# A nanobody against a Pseudovibrio YHS domain protein

Let's begin with a phenylalanine. It sits on a helical stretch of our target, a YHS domain protein from Pseudovibrio, and our starting nanobody gathers around its ring. Every structure and binding outcome you will meet here comes from a prediction model, and none has been measured.

Here is the target: MCIAFFLGLTVPAGADIRYEYALGGFDSVAFQVDHRPRVGDETYQVDWGGRLWLFANRGNMAAFKQAPEVYAPQFTGCDPYALAQGVKAQGLPRAFAVHDDRLYLFSLRANRFLFLAAPEEIIGLAHENAEKVDCDRFR

And here is the starting nanobody: QVQLVESGGGLVQAGGSLRLSCAASGFTSSNRITYWYRQAPGKEREWVAAITNSDGIIEYADSVKGRFTISRDNAKNTVYLQMNSLKPEDTAVYYCYVRDGDPYWGQGTQVTVSA

This is the structural model for those sequences.
Amino acid sequence: MCIAFFLGLTVPAGADIRYEYALGGFDSVAFQVDHRPRVGDETYQVDWGGRLWLFANRGNMAAFKQAPEVYAPQFTGCDPYALAQGVKAQGLPRAFAVHDDRLYLFSLRANRFLFLAAPEEIIGLAHENAEKVDCDRFR
Amino acid sequence: QVQLVESGGGLVQAGGSLRLSCAASGFTSSNRITYWYRQAPGKEREWVAAITNSDGIIEYADSVKGRFTISRDNAKNTVYLQMNSLKPEDTAVYYCYVRDGDPYWGQGTQVTVSA
């Protein structure tokens, strides 16, 4: 019996989501240095934290190699506002904040606003709930 | 020294409109975010809308999208909440909120929507 993978399921041509890449291939350093999301280039890669990280240029790659914990998103890429509510939600690169020189990603733009209303409180609650909610690492 | 003062609340029939104002004074940050929250009797305070002071980026809670409009007048240091198509479920005390290092709440303004 053929498995469901062979039963006419299609992978969209030109799908941009690269599940083997951290953050779908977005450059994690660019959020801090360029203040905007940038898509990484496959020629600039680092294997770290069980994922392959892409960077827009050699300088960003070098920065990440020097301090990956600084540039990787907090909570392994989970939305900290959702996590503070006990909910697992994958953060998306287009909804981000840099707070105290650390990167946070959000599943909803509204969650970014709500995080910024009380960031230290939300971070504290997110840490309390992180052990209960199994976040997908850097997806 | 720092103050947020809400005004514009009142009694209105369902389907009606009100405009709330949040006048701010004493704040030093130019890139602050102004939030509207509301609290109905016996319920927790809930977020309604937010606007950034500097570039006017806006978000709404799902329950008010399409009915409420947040706006700002930086010359008057005032943020507005235009509430249209009001429902009895919108009955609450409405608060404005700003974080400028520390959290600051206004005193609240009552909105009552009769059936």

We number straight along each chain, without an antibody numbering scheme. Our phenylalanine is the target's F113, and the binder meets it with I33 and Y35 from CDR1 and with A50, T52, I57 and E59 from CDR2. The binder's framework residue W47 lies against target residues A110 and L114, while Y97 and R99 of CDR3 reach the target's A117. Each variant is made from the best design so far, which I'll call the working design, and is compared with it.

## The CDR contacts along the helix

We start with Y to H at binder position 97. Predicted binding after this change deteriorates sharply. Y97 rests against the target's A117 and hydrogen bonds to its backbone, whereas with histidine the model cannot place the binder reliably. Histidine can form hydrogen bonds too, but it is shorter, so I infer that tyrosine's reach matters. We keep Y97.

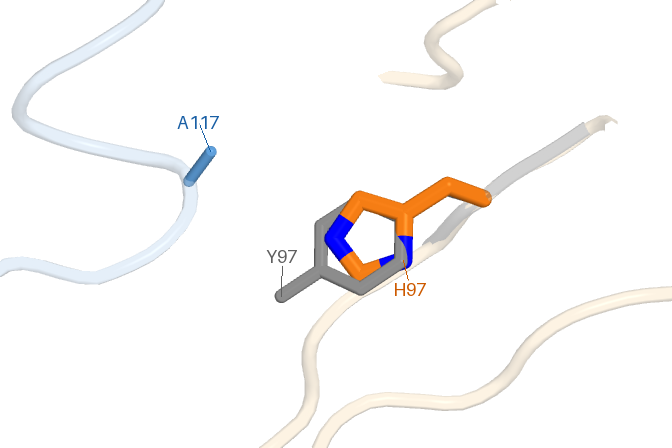
Y to H at position 97, laid onto the working design's pose near A117, with the old side chain gray, the new one orange and the target's residues blue. Each close-up shows one of several predicted models, with close polar atoms joined by dashes; a bond that most other predictions lack is treated as absent in the text.

Now take Y to F at position 35, I to T at 57 and R to T at 99. Were the binder to take these on, the predicted result would be a large loss of binding. Y35 lies against the target's F113 and A117 and hydrogen bonds to their backbone. I57 touches F113, and R99 bonds to the backbone of A117 while leaning on P119. The variant has no dependable pose. Losing a hydroxyl and shortening the other side chains could each hurt, but we cannot apportion the blame.

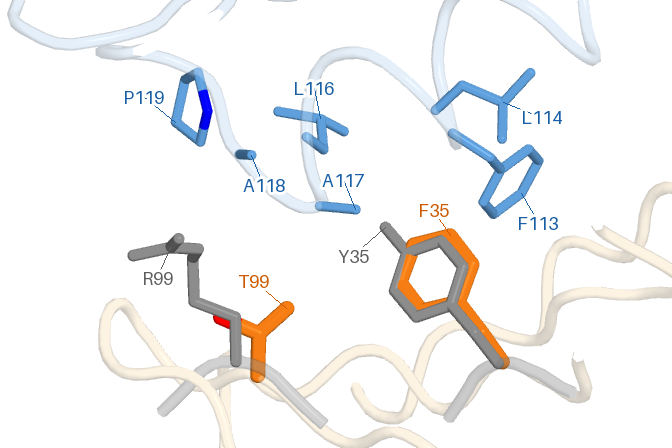
Y to F at position 35 and R to T at 99, with target residues F113, L114 and L116 through P119.

On the matter of E to D at position 59, in CDR2, predicted binding suffers badly. E59 lies against the target's R109 and F113, and with aspartate no convincing complex emerges. Notice that the charge is the same and only a methylene is gone. That suggests the position needs glutamate's length, so E59 stays.

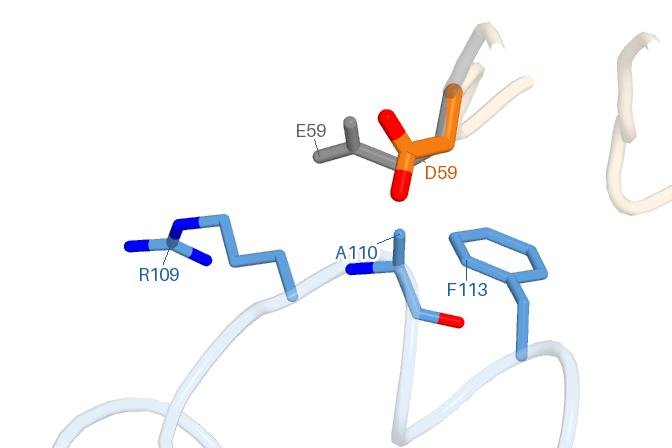
E to D at position 59, laid onto the working design's pose beside target residues R109, A110 and F113.

Next come I to L at position 57 and Y to F at 97. Modelled binding falls steeply, and the binder's placement becomes uncertain. Leucine reshapes a side chain that touched the target's F113, and phenylalanine has no hydroxyl to offer the backbone of A117. The missing hydroxyl is a plausible cause, though this pair does not isolate it.

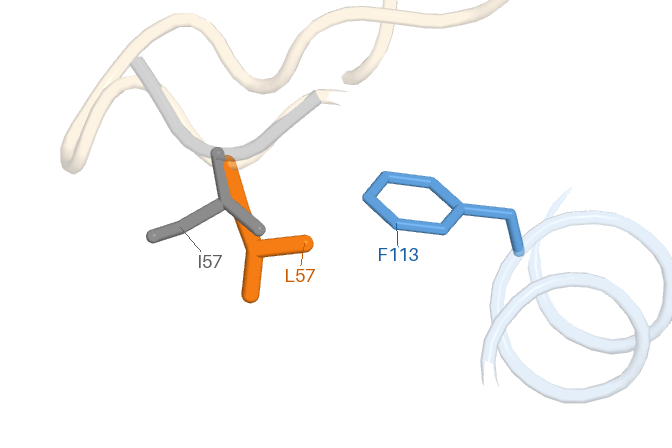
I to L at position 57, laid onto the working design's pose next to the target's F113.

Suppose the binder takes I to K at position 57 and Y to W at 97. We would expect a severe loss of binding. There is no trustworthy pose to inspect, but lysine brings a charge to the former contact with F113, and tryptophan brings a larger ring, with a differently placed donor, to the contact with A117. Either could be responsible, and we stay with the starting design.

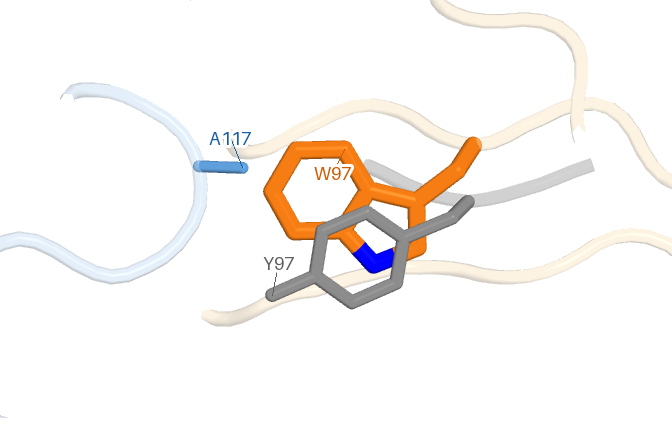
Y to W at position 97, with the target's A117.

## CDR1 and CDR2 around F113

What about R to Y at position 32, S to D at 54 and I to L at 57? Predicted binding suffers heavily, with no settled arrangement of the two proteins. Neither R32 in CDR1 nor S54 in CDR2 has a lasting contact with the target, so the only direct contact altered is that of I57 with F113. The loops might change shape, but the contacts do not explain a loss this large.

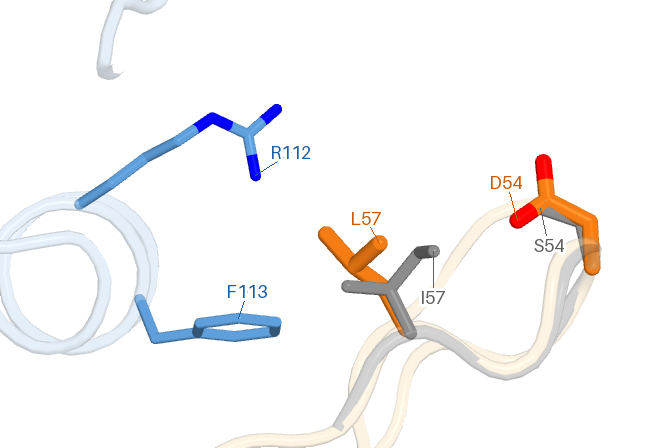
I to L at position 57 and S to D at 54, laid onto the working design's pose near target residues R112 and F113.

Here is Y to I at position 35, on its own. Computed binding deteriorates greatly, and the model loses its hold on the pose. Tyrosine offers a flat ring to the target's F113 and A117 and a polar tip to their backbone. Isoleucine is hydrophobic but has neither feature, so a greasy side chain alone seems insufficient here. We keep Y35.

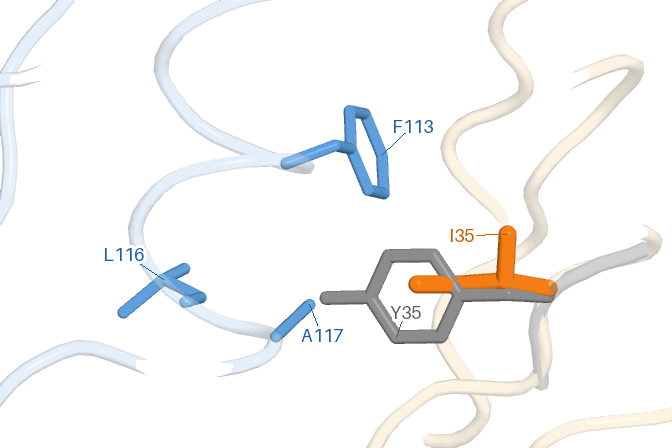
Y to I at position 35, laid onto the working design's pose with target residues F113, L116 and A117.

Were the binder to take on Y to W at position 35, A to V at 50 and R to I at 99, predicted binding would drop a long way. No reliable complex appears. Y35 and A50 both touch the target's F113, so enlarging them may crowd its ring, while isoleucine cannot replace the polar end of R99 near A117. Any of these could account for the result, and none is carried forward.

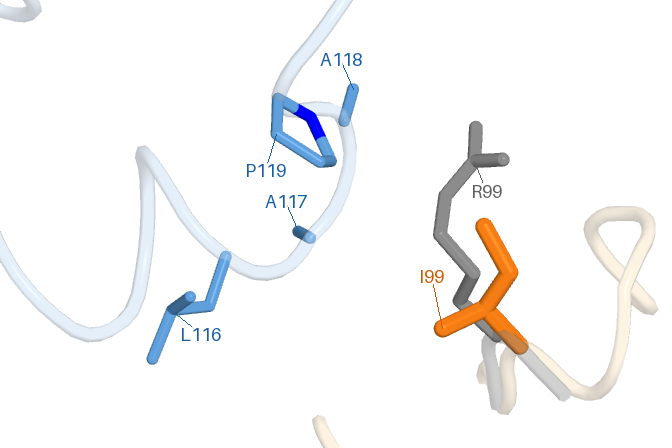
R to I at position 99, laid onto the working design's pose alongside target residues L116 through P119.

As for I to R at position 33 with I to M at 57, modelled binding is far poorer. I33 nestles against the target's F113 and L116, I57 adjoins F113, and after the changes the binder has no well-defined position. A charged arginine looks ill suited to that hydrophobic patch, although the methionine may contribute. The working design is still our starting sequence.

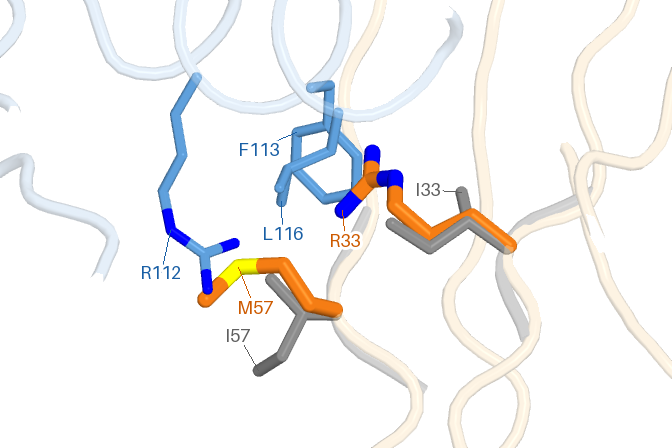
I to R at position 33 and I to M at 57, laid onto the working design's pose with target residues R112, F113 and L116.

## The CDR2 edge and its neighbors

Now consider I to Q at position 57 with I to T at 58. Predicted binding improves. Where I57 sat firmly against the target's F113, Q57 only grazes it. Position 58, previously without a steady contact, now brushes R109 and F113, and the binder's E59 gains a contact with A110. Perhaps these polar residues let CDR2 settle a little differently, but we cannot credit either alone. This variant becomes the working design.

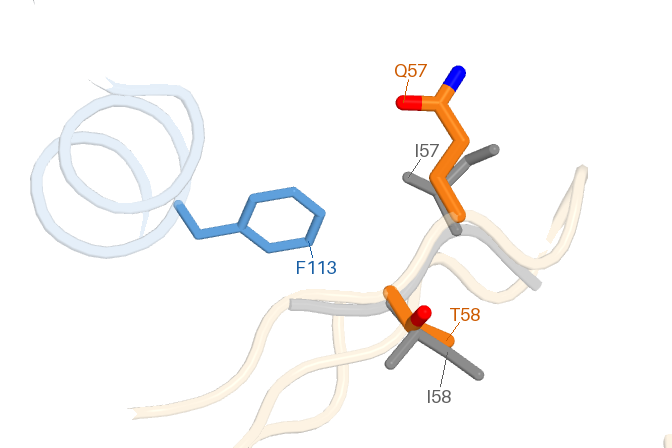
I to Q at position 57 and I to T at 58, with the target's F113.

If the binder then took Q to R at position 57, we would expect a major loss of binding. A light touch on F113 gives way to a complex the model cannot resolve with confidence. The target has arginines nearby at R109 and R112, so charge repulsion is a reasonable guess. It would fit the earlier lysine too, though it says nothing about the neutral replacements. Q57 stays.

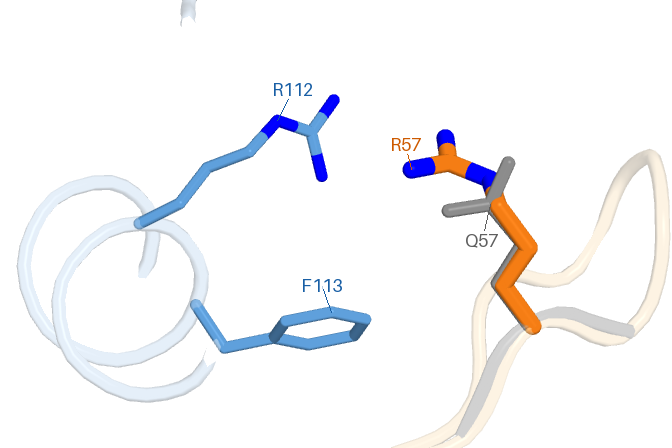
Q to R at position 57, laid onto the working design's pose near target residues R112 and F113.

With Y to I at position 35 and Q back to I at 57, predicted binding suffers greatly, and the pose is again unreliable. The changes take away the tyrosine that bonds to the backbone of F113 and A117, along with the glutamine that skims F113. Isoleucine at 35 was already damaging alone, so we learn little about position 57.

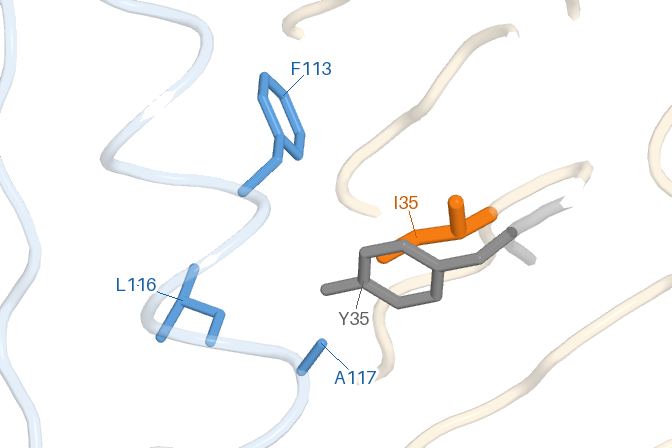
Y to I at position 35, with target residues F113, L116 and A117.

Next is Y to F at position 35 with T to P at 58. Computed binding deteriorates markedly, and this time we have contacts to read. F35 still lies against the target's F113 and A117, but the hydrogen bonds to their backbone are gone. P58 loses threonine's faint contact with R109 and F113. This points to a role for the tyrosine hydroxyl, although proline may also distort CDR2. We adopt neither change.

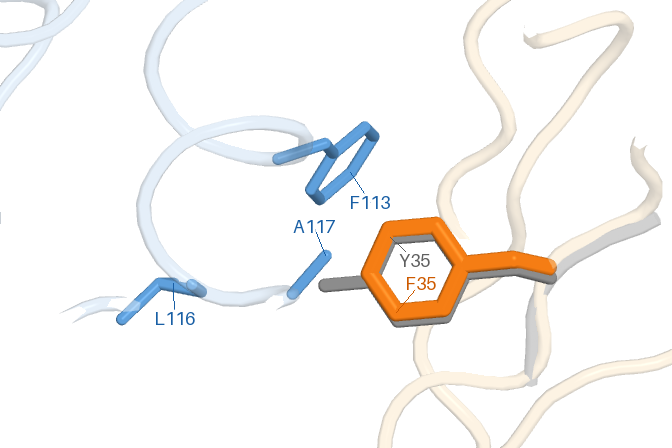
Y to F at position 35, with target residues F113, L116 and A117.

Were the binder to take on T to D at position 58 alone, the result would be an improvement in predicted binding. Threonine only brushes the target's R109 and F113, whereas D58 makes a backbone hydrogen bond to R109. Since that bond uses the main chain, the aspartate's role may be indirect, perhaps positioning the loop or complementing the local positive charge. D58 joins the working design.

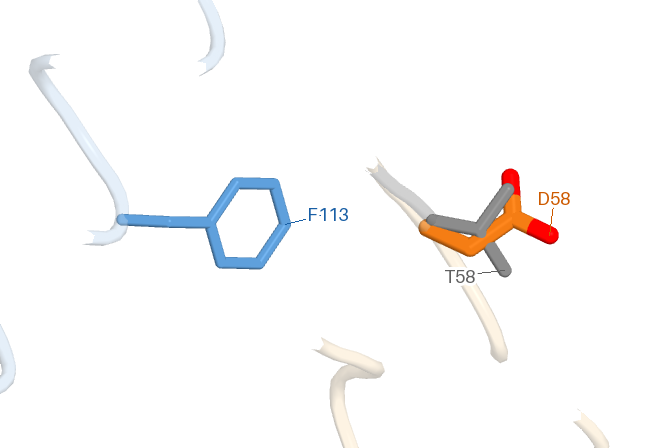
T to D at position 58, with the target's F113.

## CDR2, CDR3 and the flanks of the site

On the matter of T to E at position 52, R to Y at 99 and P to H at 103, predicted binding improves. Position 52 trades its contact with the target's F113 for a salt bridge to R112. In the working design, R99 bonds to the backbone of A117, touches P119 and by now also forms a salt bridge with E120. Y99 instead lays its ring against A117 and P119 and hydrogen bonds to E120. H103 reaches the target's loop residue A118, where proline had no steady contact. The gain belongs to the group, and we carry all three forward.

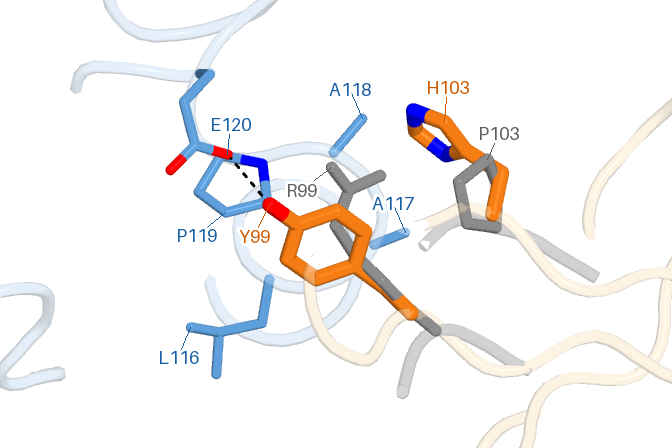
R to Y at position 99 and P to H at 103, with target residues L116 through E120.

Now take E to G at position 52. Predicted binding deteriorates. The salt bridge to the target's R112 disappears, and glycine makes only glancing contact with F113. That supports a useful role for the glutamate's charge, though glycine may also loosen the loop. We keep E52.

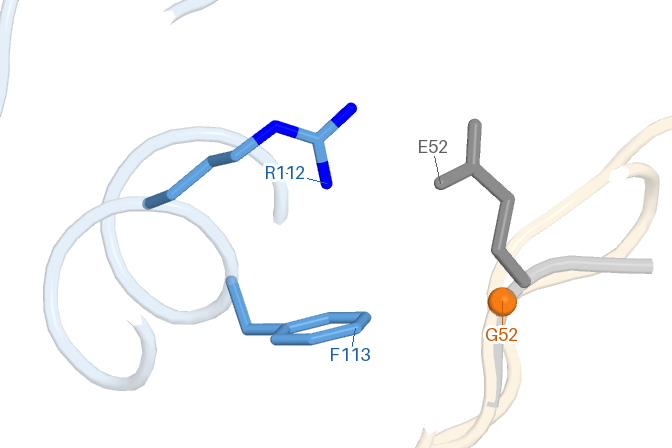
E to G at position 52, with target residues R112 and F113.

## The interface as a whole

The best design overall carries E52, Q57, D58, Y99 and H103. It is predicted to bind far better than the start, and its modelled interface is confident.

Here is its sequence: QVQLVESGGGLVQAGGSLRLSCAASGFTSSNRITYWYRQAPGKEREWVAAIENSDGQDEYADSVKGRFTISRDNAKNTVYLQMNSLKPEDTAVYYCYVYDGDHYWGQGTQVTVSA

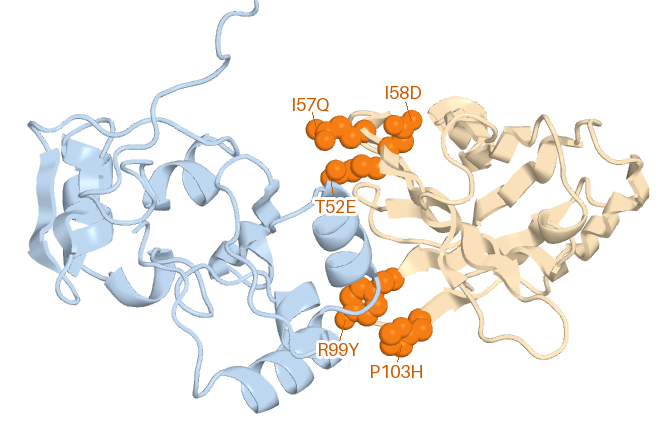
The whole final complex, with the target pale blue, the binder pale orange and the side chains that differ from the start as orange spheres.

So what does this target want? The predictions favor a hydrophobic center, with the binder's I33, W47 and small A50 covering the target's A110, F113, L114 and L116. They favor tyrosines at binder positions 35 and 97, which combine close packing with hydrogen bonds to the target's backbone.

Beside the target's arginines, they favor an acidic CDR2. E52 pairs with R112, D58 makes its backbone bond to R109, and E59 forms a salt bridge with R109 in the final model while touching A110 and F113. Neutral, polar Q57 fits alongside them. On the other flank, Y99 and H103 cover A117 through E120, though their separate contributions are unknown.

The predictions argue against replacing the tyrosine at 35 or 97, shortening the glutamate at 59, stripping the side chain from 52 or putting arginine at 57. More tentatively, since these came only in combinations, they discourage charge at 33, extra bulk at 50 and proline at 58.